User: An exposed valine sits on a helix at the site in question, on an archaeal polymerase nucleotidyl transferase domain-containing protein.

The target sequence is: MEIIERRKKERTRIIEEAREWVSTLGFRLTVILIGSYARGDFNLWSDVDILLVSDVFQGNPLNRLKMVNPPPGYEVIPVNTYEFLENMRKKNVLIQEASKHGIILRDDLNLAKHLKKTEEQ

The starting nanobody is: EVQLVESGGGLVQPGGSLTLSCAASGFPSGFFLDAWYRQAPGKKRELVAAIMGKTLRIYMDSVKGRFTISRDNAKNSVYLQMNSLRAEDTAVYYCARYSLFSDDDDSWGQGTLVTVSS

This is the structural model for those sequences.
């Protein structure tokens, strides 16, 4: 019981920290927590995995990451809307994971409806 | 030209272990999602495991705890350690590589056969 409660508190803390970081970003975003924290099967070495969608992201992914400067322990995947939708059409496993287990932290681009439809079907 | 080459398949008894390898060559530098899929006769190809970055790992439920995906960037290789093998793991295993940042099609290897038979 104590281990289960400790894990729930840690997951909640990580989600709250992620929302705080996302709130510091000054452009329009859809932000989806994915990976082990989204699924609940994280360990002490797990990164916070973030799918970050914005149309400010163009060109080289390394340049996109400079725009967001993620905290230590975060792994950010910075795609634009076209890339998000195209990989959804291709049924890319990362997007399927986001649909199945993803936690929406912010949705300025109104993309959550696409994930909800995938999950309902 | 880009290429993925699987190896390590074979015949193994139930409860046994195998390590599959996937060597990637010809790819530009980039952020890749690498995955193992399998296809048993008469069944659809299904995701087994996927890996991206340092800690992002995805496993199908039936292999969790038995299979481990890993990547060695220095060798440009992806591995699938398969333990506690069961007859239902019998399939052709395929390595796949996705780029999230281009319209390019997924890259696939030719497959390696794993047979788990008593």
């Amino acid at each position: 019981m104590e281990i289960i409660e400790r894990r729930k508190k840690e997951r909640t803390r990580i989600i709250e920290e992620a929302r705080e970081w996302v709130s510091t970003l000054g452009f329009r975003l859809t932000v989806i927590l994915i990976g082990s924290y989204a699924r609940g099967d994280f360990n002490l070495w797990s990164d916070v995995d973030i799918l970050l969608v914005s149309d400010v992201f163009q060109g080289n992914p390394l340049n996109r990451l400079k725009m967001v400067n993620p905290p230590p322990g975060y792994e950010v995947i910075p795609v634009n809307t076209y890339e998000f939708l195209e990989n959804m059409r291709k049924k890319n496993v990362l997007i399927q994971e986001a649909s199945k287990h993803g936690i929406i932290l912010r949705d300025d681009l109104n993309l959550a409806k696409h994930l909800k439809k995938t999950e309902e079907q | 030209e880009v290429q993925l080459v699987e190896s390590g398949g074979g015949l193994v008894q139930p409860g046994g272990s195998l390590t599959l390898s996937c060597a990637a060559s010809g790819f530009p530098s980039g952020f890749f999602l690498d995955a193992w899929y399998r296809q048993a006769p008469g069944k659809k190809r299904e995701l087994v495991a996927a890996i991206m970055g340092k800690t992002l790992r995805i496993y199908m439920d039936s292999v969790k705890g038995r299979f481990t995906i890993s990547r060695d960037n220095a060798k440009n290789s992806v591995y699938l350690q398969m333990n506690s093998l069961r007859a239902e793991d019998t399939a052709v295993y395929y390595c796949a590589r996705y780029s999230l940042f281009s319209d390019d099609d997924d890259s696939w290897g030719q497959g390696t056969l794993v047979t788990v038979s008593s």

How do they meet?

Reply: All structures and binding outcomes here are computed predictions, not laboratory measurements. Numbering runs sequentially along each chain rather than by an antibody scheme, and residues are the nanobody's unless assigned to the target.

That valine, target V93, lies against the nanobody's L33, L47, A50 and I58. CDR2 also reaches target R39, D47, E75 and I77. In CDR3, L100 rests on target L94, and F101 on target P61, R64, P78 and V79. This design is the first incumbent, the one a mutant must beat to be carried forward.

User: What does Y98W/L100H do in CDR3?

Reply: It underperforms the incumbent badly in silico. Y98 only grazes target N92, but L100 touches target L94 and makes a backbone hydrogen bond to target N87. With two bulky rings substituted, no reliable binding arrangement emerges, and either could be responsible.

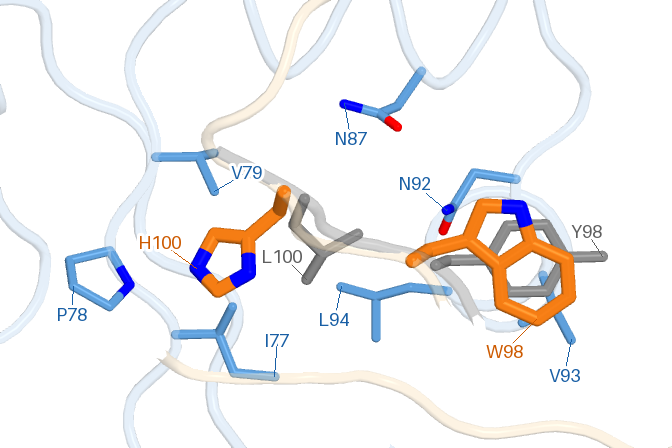
Y98W/L100H, with old side chains gray, new ones orange, and target residues including N87, N92 and L94 blue. In every panel, a dashed line is a polar contact in that particular model; some don't hold up in repeat predictions, and the text doesn't count them.

User: And S99T/L100N?

Reply: This mutant also underperforms heavily in silico and cannot be placed with confidence. S99 has no stable contact to lose, so suspicion falls on putting a polar amide where leucine meets the hydrophobic target L94.

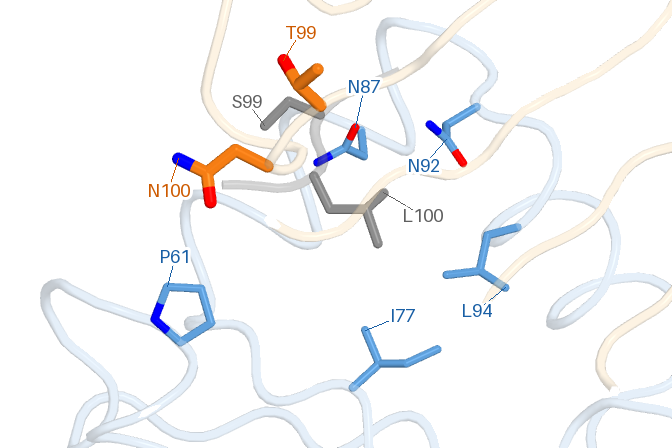
S99T/L100N overlaid on the earlier design's pose, near target N87, N92 and L94.

User: What about L100I alone?

Reply: It ties with the incumbent in silico, so leucine stays. Isoleucine keeps the backbone bond to target N87 but loses target L94, while Y98 settles against target N92. A similar aliphatic side chain appears acceptable.

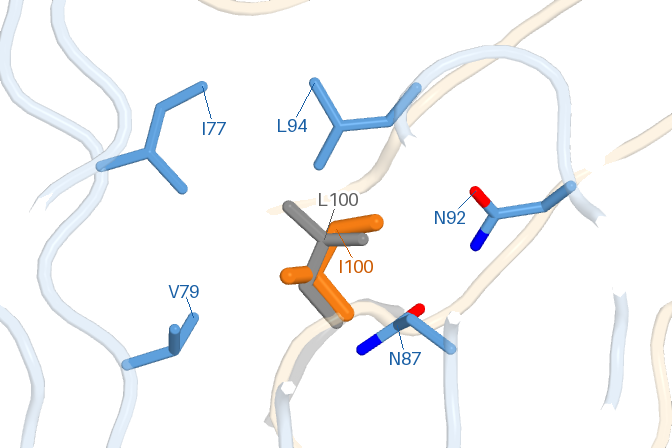
L100I beside target N87, N92 and L94.

User: How does S102Q/D104Y fare?

Reply: It comes out about level in silico and is not kept. Unlike serine, Q102 reaches target E86 and hydrogen-bonds to target K90, but Y104 gives up aspartate's backbone bond to that lysine. These CDR3 changes may cancel.

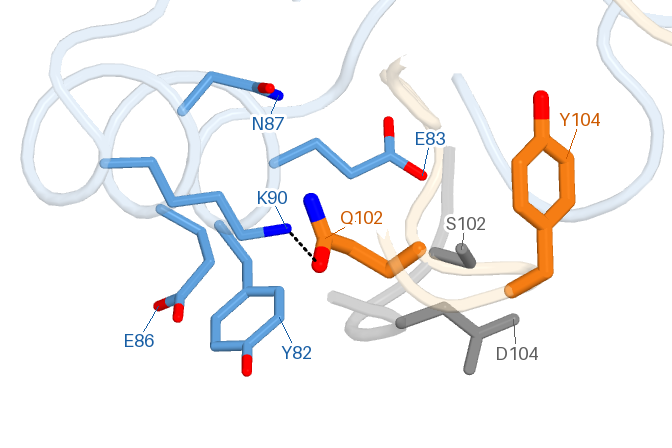
S102Q/D104Y with target Y82, E86 and K90.

User: What happens with L33F/L100K?

Reply: In silico it underperforms by a wide margin. The leucines, in CDR1 and CDR3, cover target V93 and L94, and the mutant has no dependable placement. Extra bulk at 33 or a charge at 100 could each disturb this hydrophobic patch.

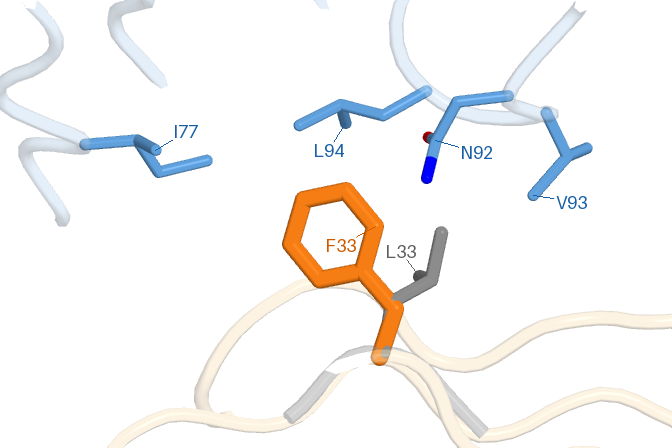
L33F overlaid on the earlier design's pose, near target N92, V93 and L94.

User: And Y98D/D103S?

Reply: This pair outperforms in silico and becomes the incumbent. Where tyrosine merely brushes target N92, D98 hydrogen-bonds to it and forms a salt bridge with target K90. S103 loses aspartate's hydrogen bond and most of its contact with target Y82, while F101 gains target E83. The new charge pairing plausibly drives the gain, though neither substitution is tested alone.

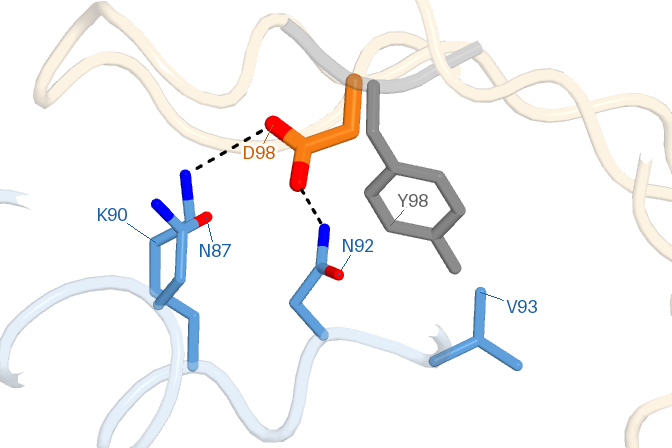
Y98D with target N87, K90 and N92.

User: What does I58Y do in CDR2?

Reply: It underperforms the new incumbent severely in silico. Tyrosine still lies against target V93 and E97, and contacts with target K90 and N92 grow, but T55 and R57 lose their hydrogen bonds to target D47 and R39. The larger ring may push CDR2 out of position.

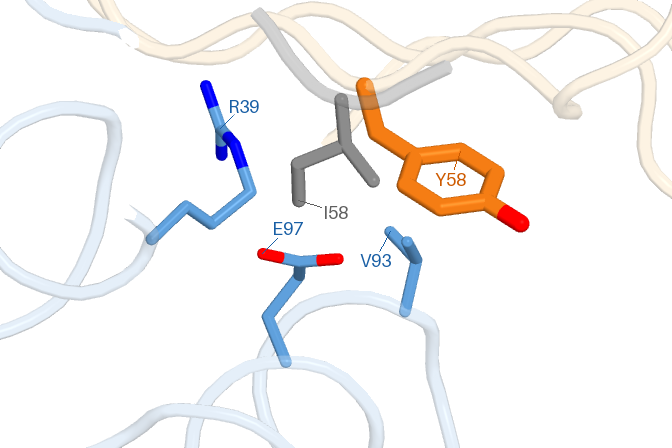
I58Y beside target R39, V93 and E97.

User: How about L56N/S99Y?

Reply: The mutant underperforms in silico. N56 keeps leucine's contact with target D49 and adds a hydrogen bond to target R39, while Y99 only skims target N87. M52 gains target L94, but T55 stops resting on target D47. These exchanges do not clearly explain the decline.

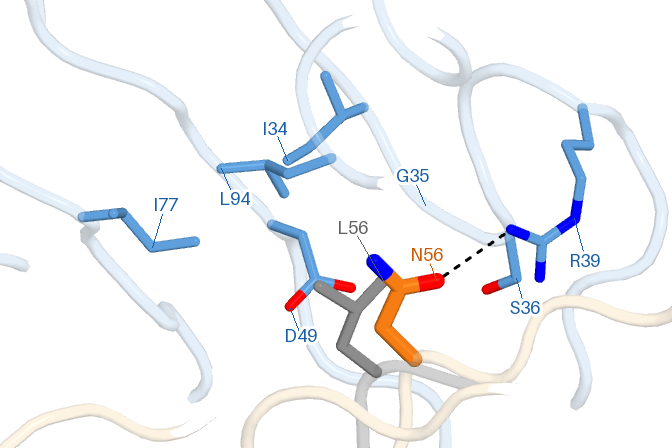
L56N among target I34, R39 and D49.

User: And G53L/I58A?

Reply: It underperforms in silico too. L53 reaches target E75 and I77, where glycine scarcely makes contact, but A58 keeps only target E97 and loses target V93. T55 also loses its bond to the backbone of target D47. Shrinking residue 58 or removing a flexible glycine could be the cost.

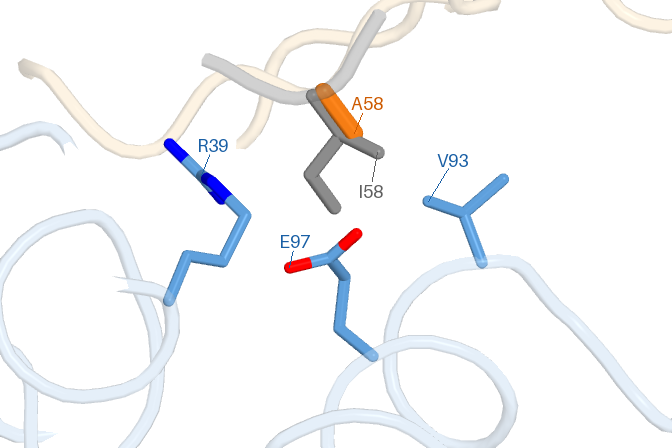
I58A with target R39, V93 and E97.

User: What comes of L100Y/F101K?

Reply: It underperforms drastically in silico, with no trustworthy complex. The original pair covers target L94, P61, P78, V79 and E83. That largely nonpolar surface probably suits a bulky phenol and a charged lysine poorly.

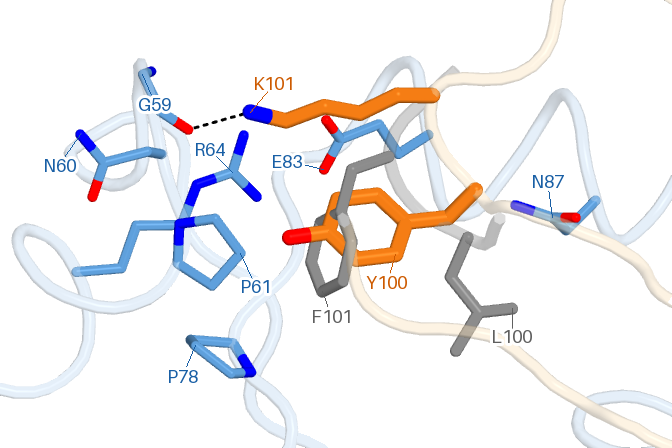
L100Y/F101K near target P61, R64, E83 and N87.

User: What about L33H/L100Q?

Reply: Here too the mutant underperforms greatly in silico, and its placement is uncertain. Both leucines facing target V93 and L94 become polar, which likely removes favorable hydrophobic burial.

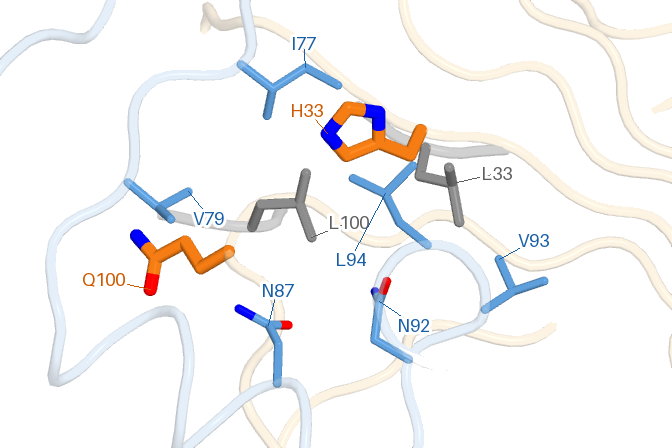
L33H/L100Q overlaid on the earlier design's pose, near target N87, V93 and L94.

User: How does F101T/D104W compare?

Reply: It roughly matches the incumbent in silico and is not adopted. T101 trades phenylalanine's broad contacts for target R64 alone, while W104 turns a glancing touch on target K90 into a backbone hydrogen bond. Either the ring at 101 is dispensable or W104 compensates.

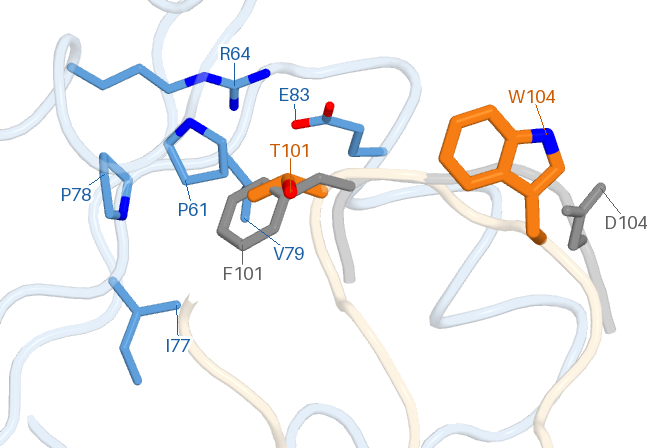
F101T/D104W with target P61, R64 and P78.

User: And T55Y/F101L?

Reply: In silico, this one underperforms. Y55 still touches target D47 but lacks threonine's hydrogen bond to its backbone. L101 keeps target P61 and exchanges target P78, V79 and E83 for R64, while the S102 backbone gains a bond to target K90. Either substitution could account for the drop.

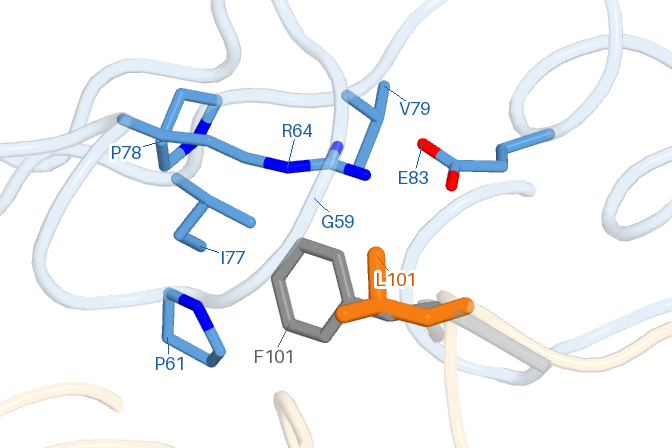
F101L among target P61, R64, P78 and V79.

User: What does I58P/L100V do?

Reply: It underperforms the incumbent in silico. V100 preserves leucine's contacts, whereas P58 loses target V93. CDR2 rearranges, gaining a salt bridge to target D47 and a hydrogen bond to target D49 but losing its earlier hydrogen bonds to target D47 and R39, along with L56's contact. Proline's constrained backbone seems the likelier cause.

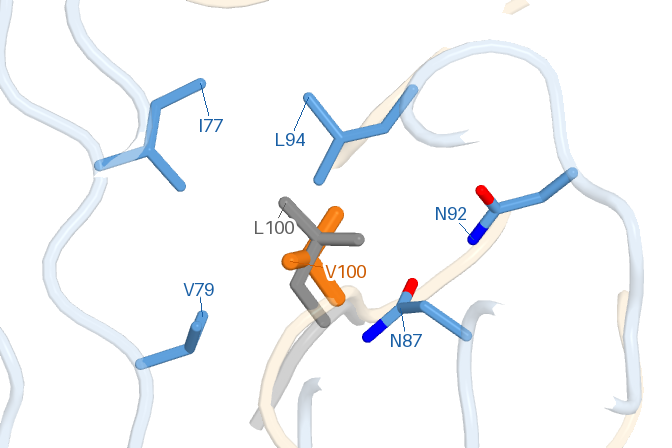
L100V beside target N87 and L94.

User: How about M52L/F101L?

Reply: The mutant outperforms in silico, and both substitutions join the incumbent. L52 in CDR2 keeps methionine's contact with target I77. L101 retains target P61 and E83 and swaps target P78 and V79 for R64. The backbones of S99 and S102 now bond to target K90, and S103 meets target E86, suggesting a closer CDR3 fit. Since F101L also appears in a losing mutant, its partner substitution seems to matter.

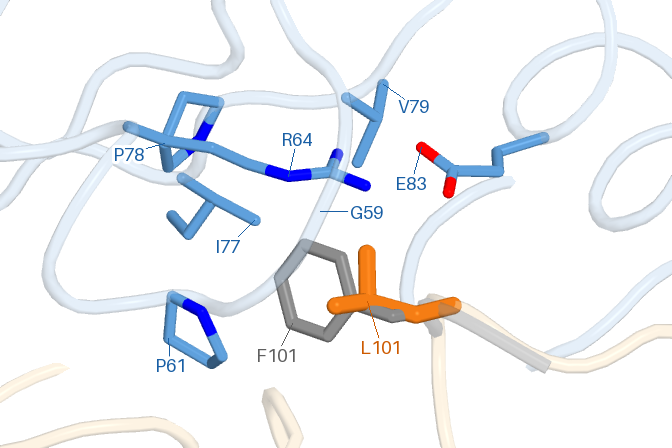
F101L with target P61, R64 and E83.

User: And G53R?

Reply: It makes no clear difference in silico, so glycine stays. Arginine turns a faint contact with target E75 into a salt bridge and hydrogen-bonds to the backbone of target V76. The cost of ordering and desolvating a long charged side chain may offset those gains.

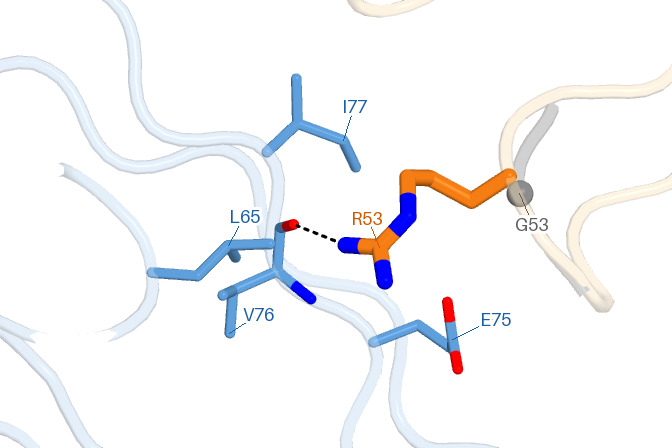
G53R near target E75, V76 and I77.

User: What happens with L101V?

Reply: It underperforms sharply in silico. Valine keeps target E83 but loses target P61 and R64. Backbone bonds from S99 to target K90 and from S103 to target R89 disappear, as does F31's contact with target I77. Shorter reach may contribute, but size cannot be the whole story, since threonine, which touches target R64, is tolerated alongside D104W.

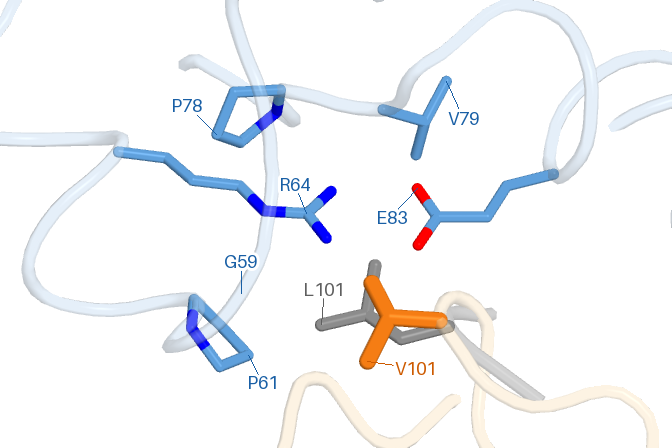
L101V beside target P61, R64 and E83.

User: What about S99N?

Reply: It outperforms in silico and takes over as incumbent. Asparagine makes the same backbone bond to target K90 as serine, while F31 loses target I77 and L33 loses target L94. The contacts do not explain this gain.

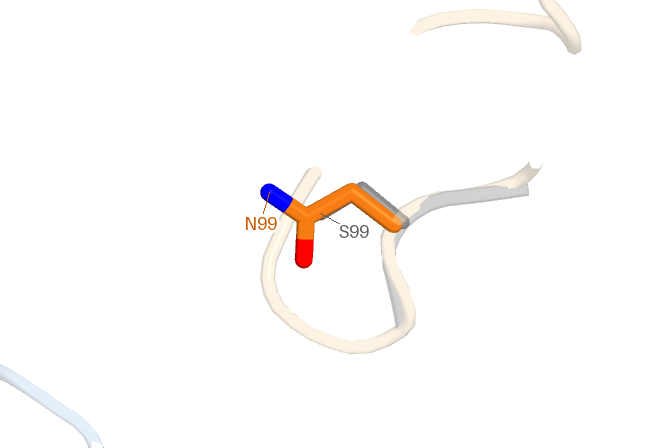
S99N, with no target residue close enough to be drawn.

User: Which design stands best overall?

Reply: The one carrying M52L/Y98D/S99N/F101L/D103S, which far outperforms the start in silico and has a confidently predicted interface.

Its sequence is: EVQLVESGGGLVQPGGSLTLSCAASGFPSGFFLDAWYRQAPGKKRELVAAILGKTLRIYMDSVKGRFTISRDNAKNSVYLQMNSLRAEDTAVYYCARDNLLSSDDDSWGQGTLVTVSS

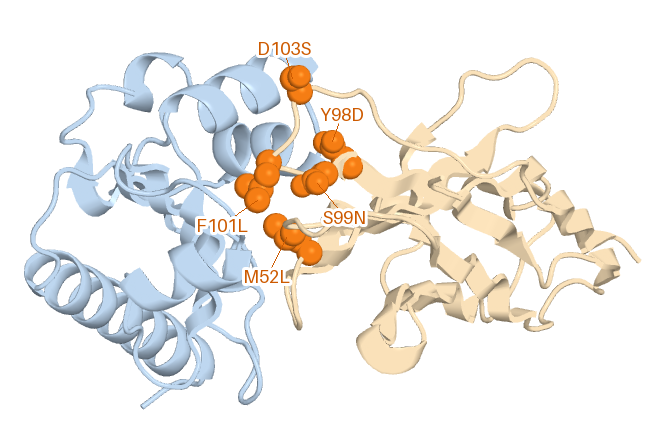
The whole final complex, with the target pale blue, the binder pale orange and side chains that differ from the start as orange spheres.

User: What does this target want from a binder?

Reply: The predictions favor moderately sized aliphatic side chains on its hydrophobic patches: L33 and framework L47 on target V93, L52 on target I77, L100 on target L94, and L101 reaching target P61 and R64. Isoleucine also serves at 100.

They also favor a polar network around target K90, with a salt bridge from D98 and backbone hydrogen bonds from N99, S102 and D104. In CDR2, they prefer keeping T55 hydrogen-bonded to target D47, L56 against target D49, and I58 against target E97.

The clearest things to avoid are tyrosine at 58 and valine at 101. Paired substitutions also argue against polar, charged or aromatic residues at 100, and against alanine or proline at 58. Extra contacts alone, such as a salt bridge from position 53, do not ensure better predicted binding.